# Designing a minibinder for a fungal peptidylprolyl isomerase

The starting design is an 81-residue minibinder with three helices, modelled against a peptidylprolyl isomerase from Dimargaris cristalligena.

Target: MGVDIKTIAEGYGPNPKQGQTVTIHYTSILPNGSKFDSSHDRNCPSSFVVGRGKVIRGWEEAVLKMKKGGKAWLTVTPDYGFGSRGSLPIIPPNSKLIFDFELIDIK

Starting design: MDEKEYKKYLKALKRLEKRFIKEYGISKKEFYEILFERSGGGGLAEIYEILHYELKEEDPEAYKKEMKELKEFFKRRLKKR

On the binder's helix 1, Tyr6 lies against target Lys35, Phe36, Asp37 and Asp41. On helix 2, Tyr32 meets target Arg42 and Cys44, while the binder's own Phe36 sits among target residues including Phe48, Val55 and Trp59. Helix 3 runs beside the target loop spanning Ser87 to Ile91.

Nothing here was measured: the structures and all effects on binding are computed. Each candidate is built from, and compared with, the working design, meaning the best so far. Substitutions always refer to the binder.

## The rim of the site

Q: What does A45G+E46L do on helix 3?

A: The pair is predicted to be neutral and is not kept. Gly45 gives up alanine's contacts with target Ile90 and Ile91, but both new residues hydrogen-bond to target Ser87 through their backbones. Backbone bonding, which needs no particular side chain, may cushion the change.

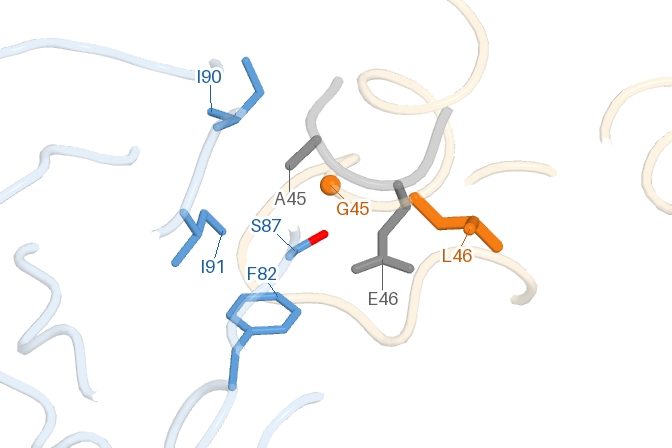
A45G+E46L beside target Phe82, Ser87, Ile90 and Ile91, with old side chains gray, new ones orange and target residues blue. These views use one predicted model apiece and draw its polar contacts as dashes; the text follows the consensus of the predictions, so the two can differ.

Q: How does Y32W fare on helix 2?

A: It is predicted to be tolerated, with no gain, so Tyr32 stays. Tryptophan rests against target Arg42 and Cys44 just as tyrosine does, suggesting that either aromatic ring serves.

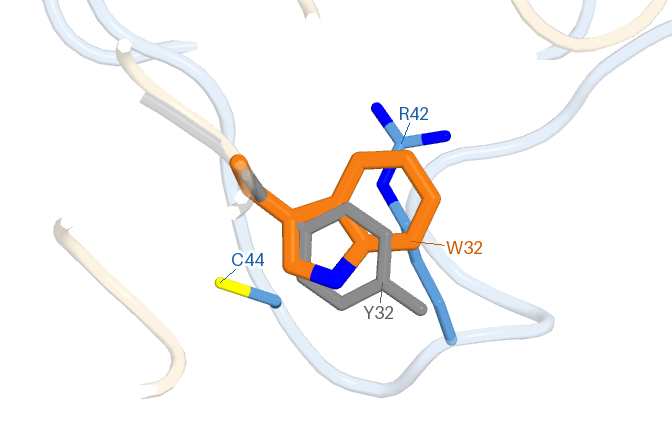
Y32W with target Arg42 and Cys44.

Q: What follows from K14N on helix 1?

A: The modelled interaction is essentially unchanged, and Lys14 stays. The shorter asparagine loses lysine's hydrogen bond to the backbone of target Asp41, so that bond apparently contributes little.

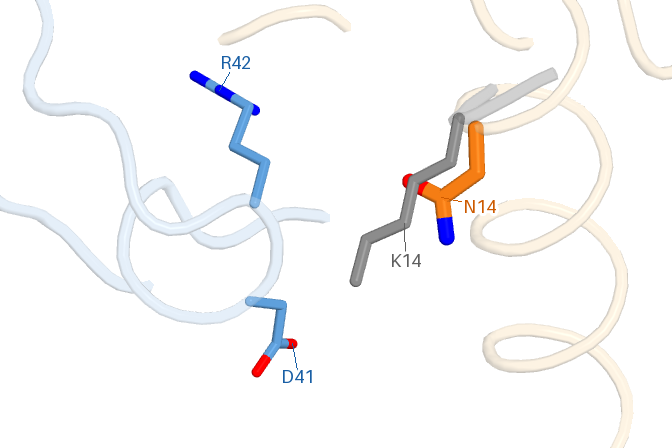
K14N with target Asp41 and Arg42.

Q: What is the effect of E49K on helix 3?

A: It is predicted to stabilize the complex and enters the working design. Glu49 has no lasting contact with the target, and lysine only grazes target Leu88 and Pro89, while a few contacts elsewhere disappear. The charge reversal may help, but the contacts do not explain the gain.

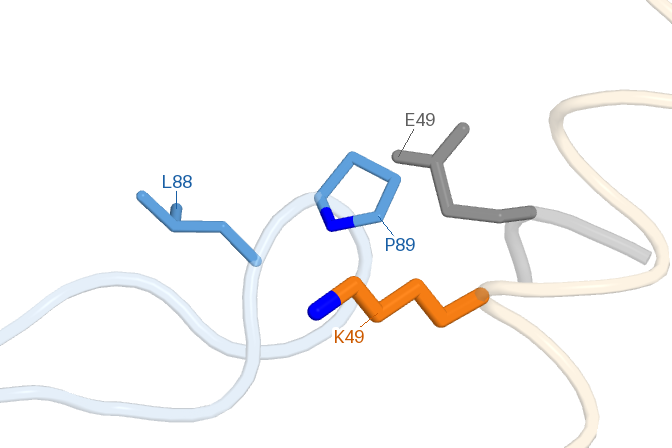
E49K with target Leu88 and Pro89.

## The loop before helix 3 and its flanks

Q: What happens with L44K+A45V, where the loop enters helix 3?

A: The pair is predicted to be deleterious and is dropped. In the working design, Leu44 lies against target Arg42 and its backbone hydrogen-bonds to target Asp37. Lysine loses that bond and brings a positive charge close to the arginine. Val45 extends alanine's contact with target Phe82 to target Phe36, Ser87 and Ile91. Repulsion and crowding are both plausible, and cannot be separated here.

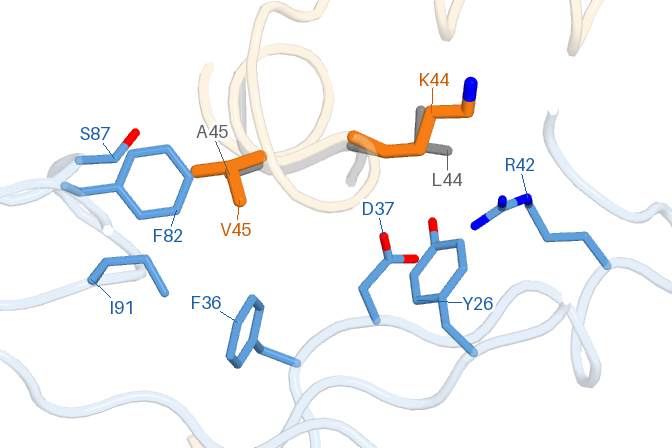
L44K+A45V with nearby target residues, including Asp37, Arg42, Phe82 and Ile91.

Q: And F36G+L44G, in helix 2 and the loop?

A: The modelled interaction gets weaker, so both original residues stay. Binder Phe36 contacts target Ser46, Phe48, Val55 and Trp59, whereas glycine merely brushes target Lys54. Gly44 keeps the backbone bond to target Asp37 but leaves target Arg42. Lost nonpolar packing is a likely cause, although neither substitution is tested alone.

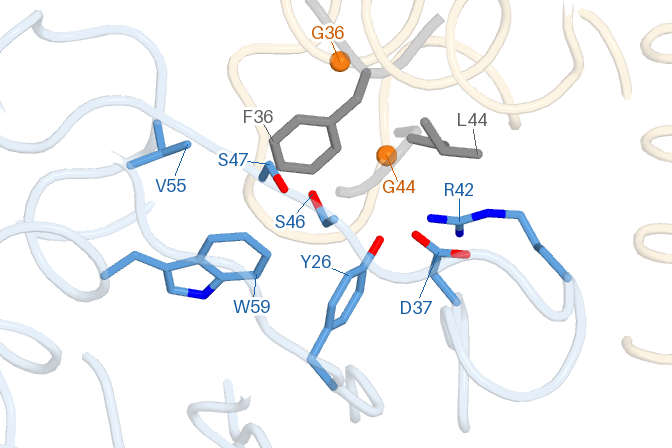
F36G+L44G with nearby target residues, including Asp37, Arg42, Val55 and Trp59.

## Around the target's Asp41 and Arg42

Q: What does K14L do on helix 1?

A: It is predicted to be neutral and is not adopted. Leucine trades the hydrogen bond to target Asp41 for a faint contact with target Arg42. As with asparagine, the position seems undemanding.

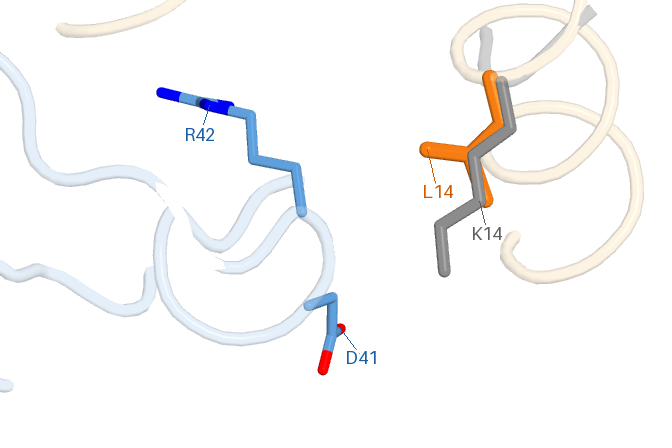
K14L with target Asp41 and Arg42.

Q: How does Y6W+L44K, in helix 1 and the loop, turn out?

A: It is predicted to be severely damaging and is discarded. The candidate has no reliable placement on the target, so its contacts cannot be read. Tryptophan is bulkier than Tyr6 and lacks its hydroxyl, the likely donor of a hydrogen bond to target Asp41. Lys44 costs less in its earlier pairing, which hints at a role for Trp6 without isolating it.

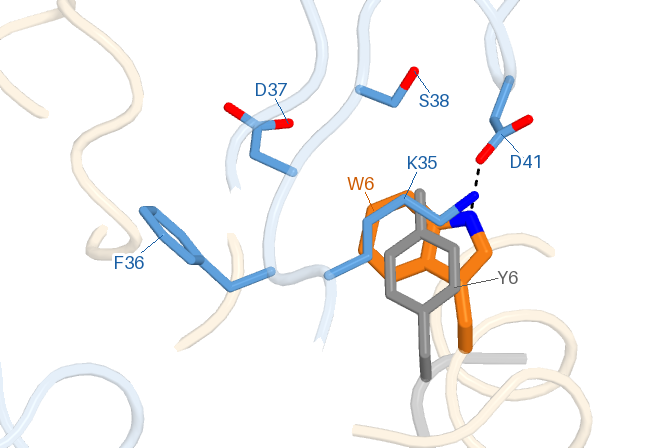
Y6W with target Lys35, Phe36, Asp37, Ser38 and Asp41.

Q: What comes of Y32R on helix 2?

A: This substitution is predicted to destabilize the complex, so Tyr32 remains. Arginine still reaches target Cys44 but no longer target Arg42, and binder Lys14 and Lys28 lose their hydrogen bonds to the neighboring target backbone. Since tryptophan is tolerated, target Arg42 seems to prefer an aromatic face to another positive charge.

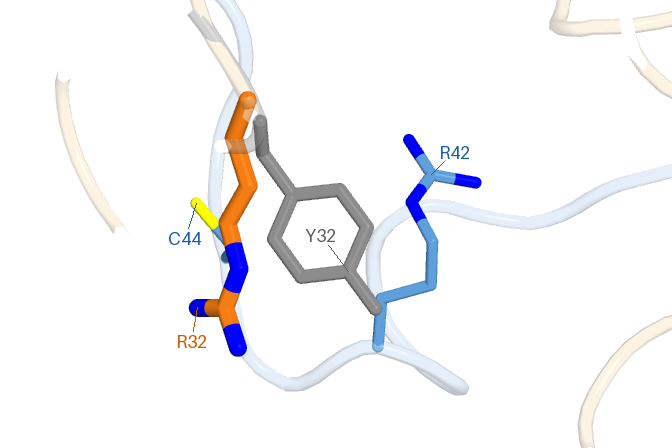
Y32R with target Arg42 and Cys44.

Q: What about L13V on helix 1?

A: The prediction is neutral, and Leu13 stays. Both side chains only skim target Arg42, so shortening this one probably gives up little.

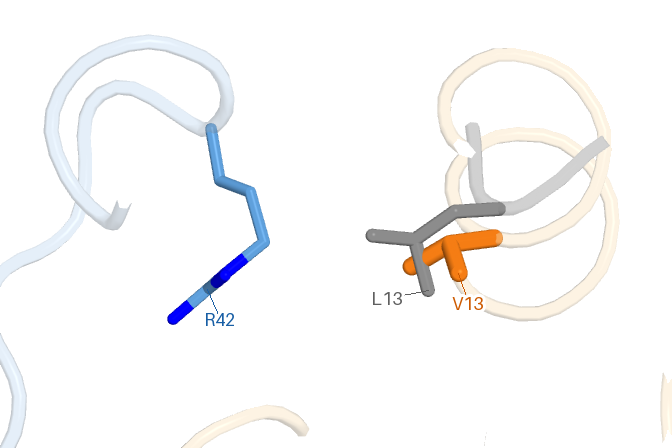
L13V with target Arg42.

Q: What does K28F+K49Y do on helices 2 and 3?

A: It is predicted to be strongly deleterious and is rejected. No trustworthy arrangement of the complex emerges. Phenylalanine cannot reproduce the Lys28 hydrogen bond to the backbone of target Arg42, and tyrosine replaces the previously helpful lysine near target Leu88 and Pro89. Either change, or both, could be responsible.

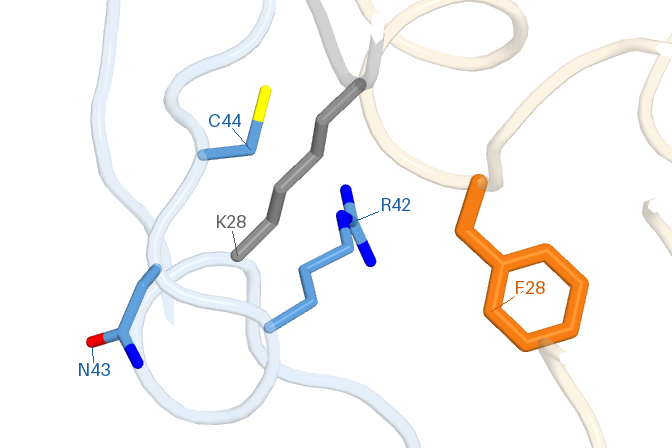
K28F, with the variant laid onto the earlier design's pose, beside target Arg42, Asn43 and Cys44.

Q: How does Y6L+L44Y fare in helix 1 and the loop?

A: The modelled interaction gets much weaker, and the pair is dropped. Leu6 retains target Phe36 but loses target Lys35, Asp37 and Asp41. Tyr44 lies against target Asp37 and hydrogen-bonds to target Arg42. Binder Leu10 and Lys14 also leave target Asp41 while Met1 and Tyr9 reach target Pro89, suggesting that helix 1 shifts. Both candidates lacking Tyr6 do badly, but both also alter Leu44.

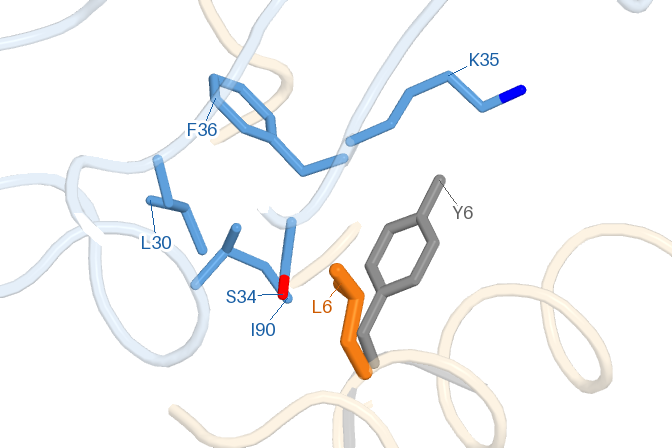
Y6L, with the old binder laid onto the new pose, beside target Leu30, Ser34, Lys35, Phe36 and Ile90.

## Helix 3 and the periphery

Q: What is the effect of Y48E on helix 3?

A: It is predicted to be damaging, so Tyr48 stays. In the working design, tyrosine touches target Ile90 and both contacts and hydrogen-bonds to target Asp37. Glutamate lies by target Pro89 and Ile90 but loses Asp37. A carboxylate is probably a poor partner for both the aspartate and the nonpolar loop residues.

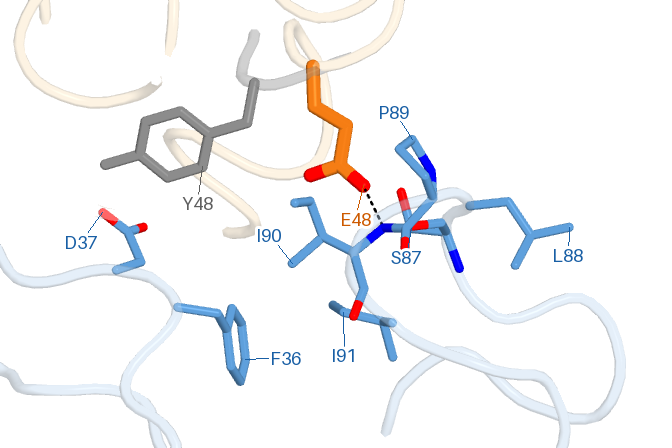
Y48E with nearby target residues, including Asp37, Pro89 and Ile90.

Q: And E46D, on the same helix?

A: It is predicted to be tolerated, without advantage, and is not kept. Aspartate hydrogen-bonds to target Ser87, which Glu46 only grazes in the working design. Together with the earlier leucine, this suggests a permissive position.

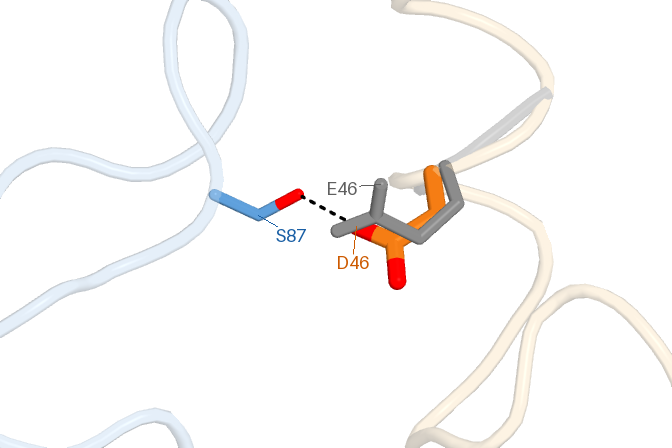
E46D with target Ser87.

Q: What happens with I21L+Y53R on helices 1 and 3?

A: The pair is predicted to be beneficial, and both substitutions join the working design. Neither position makes a persistent target contact before or after, although binder Tyr6 regains a hydrogen bond to the backbone of target Ser38. An effect on the binder's fold or charge is possible, but local contacts offer no explanation and neither substitution can be singled out.

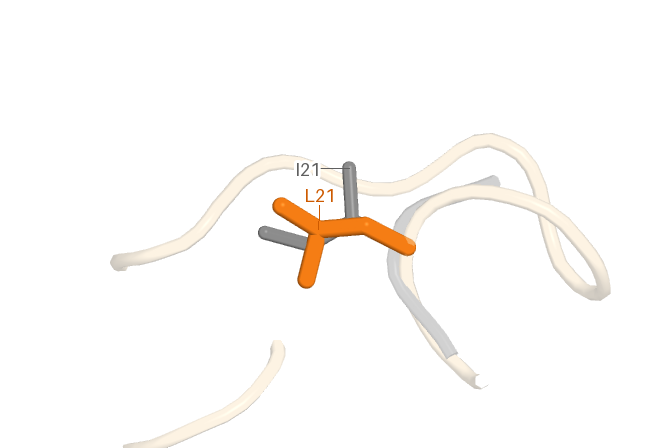
I21L, with no target residue close enough to be drawn.

Q: What does E33Q do on helix 2?

A: The modelled interaction gets stronger, and Gln33 is carried forward. Glu33 makes no consistent contact, whereas glutamine lies against target Ser47 and hydrogen-bonds to its backbone. Its amide can donate a hydrogen bond, which a carboxylate cannot, and this plausibly explains the gain. Binder Lys14 loses its bond to target Asp41, again appearing dispensable.

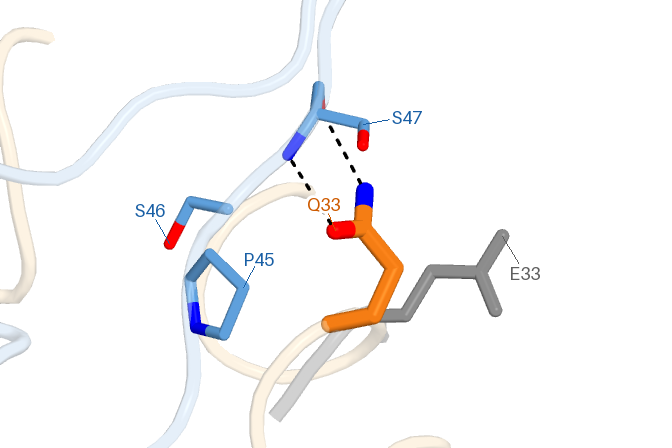
E33Q with target Pro45, Ser46 and Ser47.

## The resulting complex

The best design overall carries I21L+E33Q+E49K+Y53R. It is predicted to bind far better than the start, with a confidently modelled interface.

Final design: MDEKEYKKYLKALKRLEKRFLKEYGISKKEFYQILFERSGGGGLAEIYKILHRELKEEDPEAYKKEMKELKEFFKRRLKKR

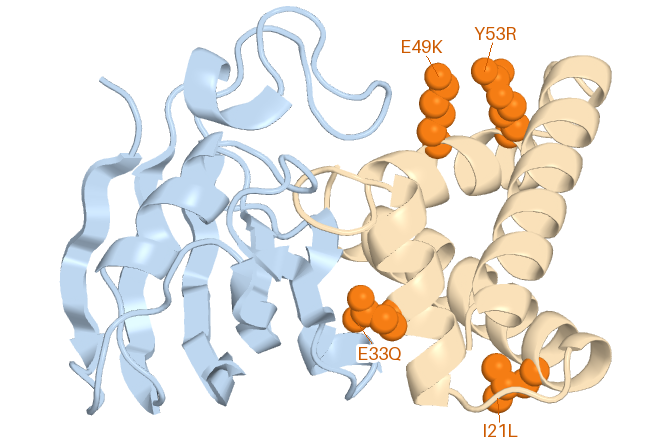
The whole final complex, with the target pale blue, the binder pale orange and side chains that differ from the start as orange spheres.

## What this target wants

The predictions favor aromatic side chains at the heart of the interface. Single substitutions support tyrosine or tryptophan at binder position 32, against target Arg42 and Cys44, and Tyr48, between target Asp37 and Ile90. Paired substitutions, less conclusively, support binder Phe36 by target Val55 and Trp59, Tyr6 by target Asp41, and Leu44 and Lys28 by target Arg42.

At the edges, they favor a neutral amide at binder position 33, facing target Ser47, and lysine over glutamate at 49. Leu21 and Arg53 help as a pair, for unclear reasons. Binder positions 13, 14 and 46 accept the alternatives tried.

The predictions argue against arginine at binder position 32 and glutamate at 48. More tentatively, they discourage lysine at 44, replacing Tyr6, stripping the side chains at 36 and 44, and placing aromatics at 28 and 49 together.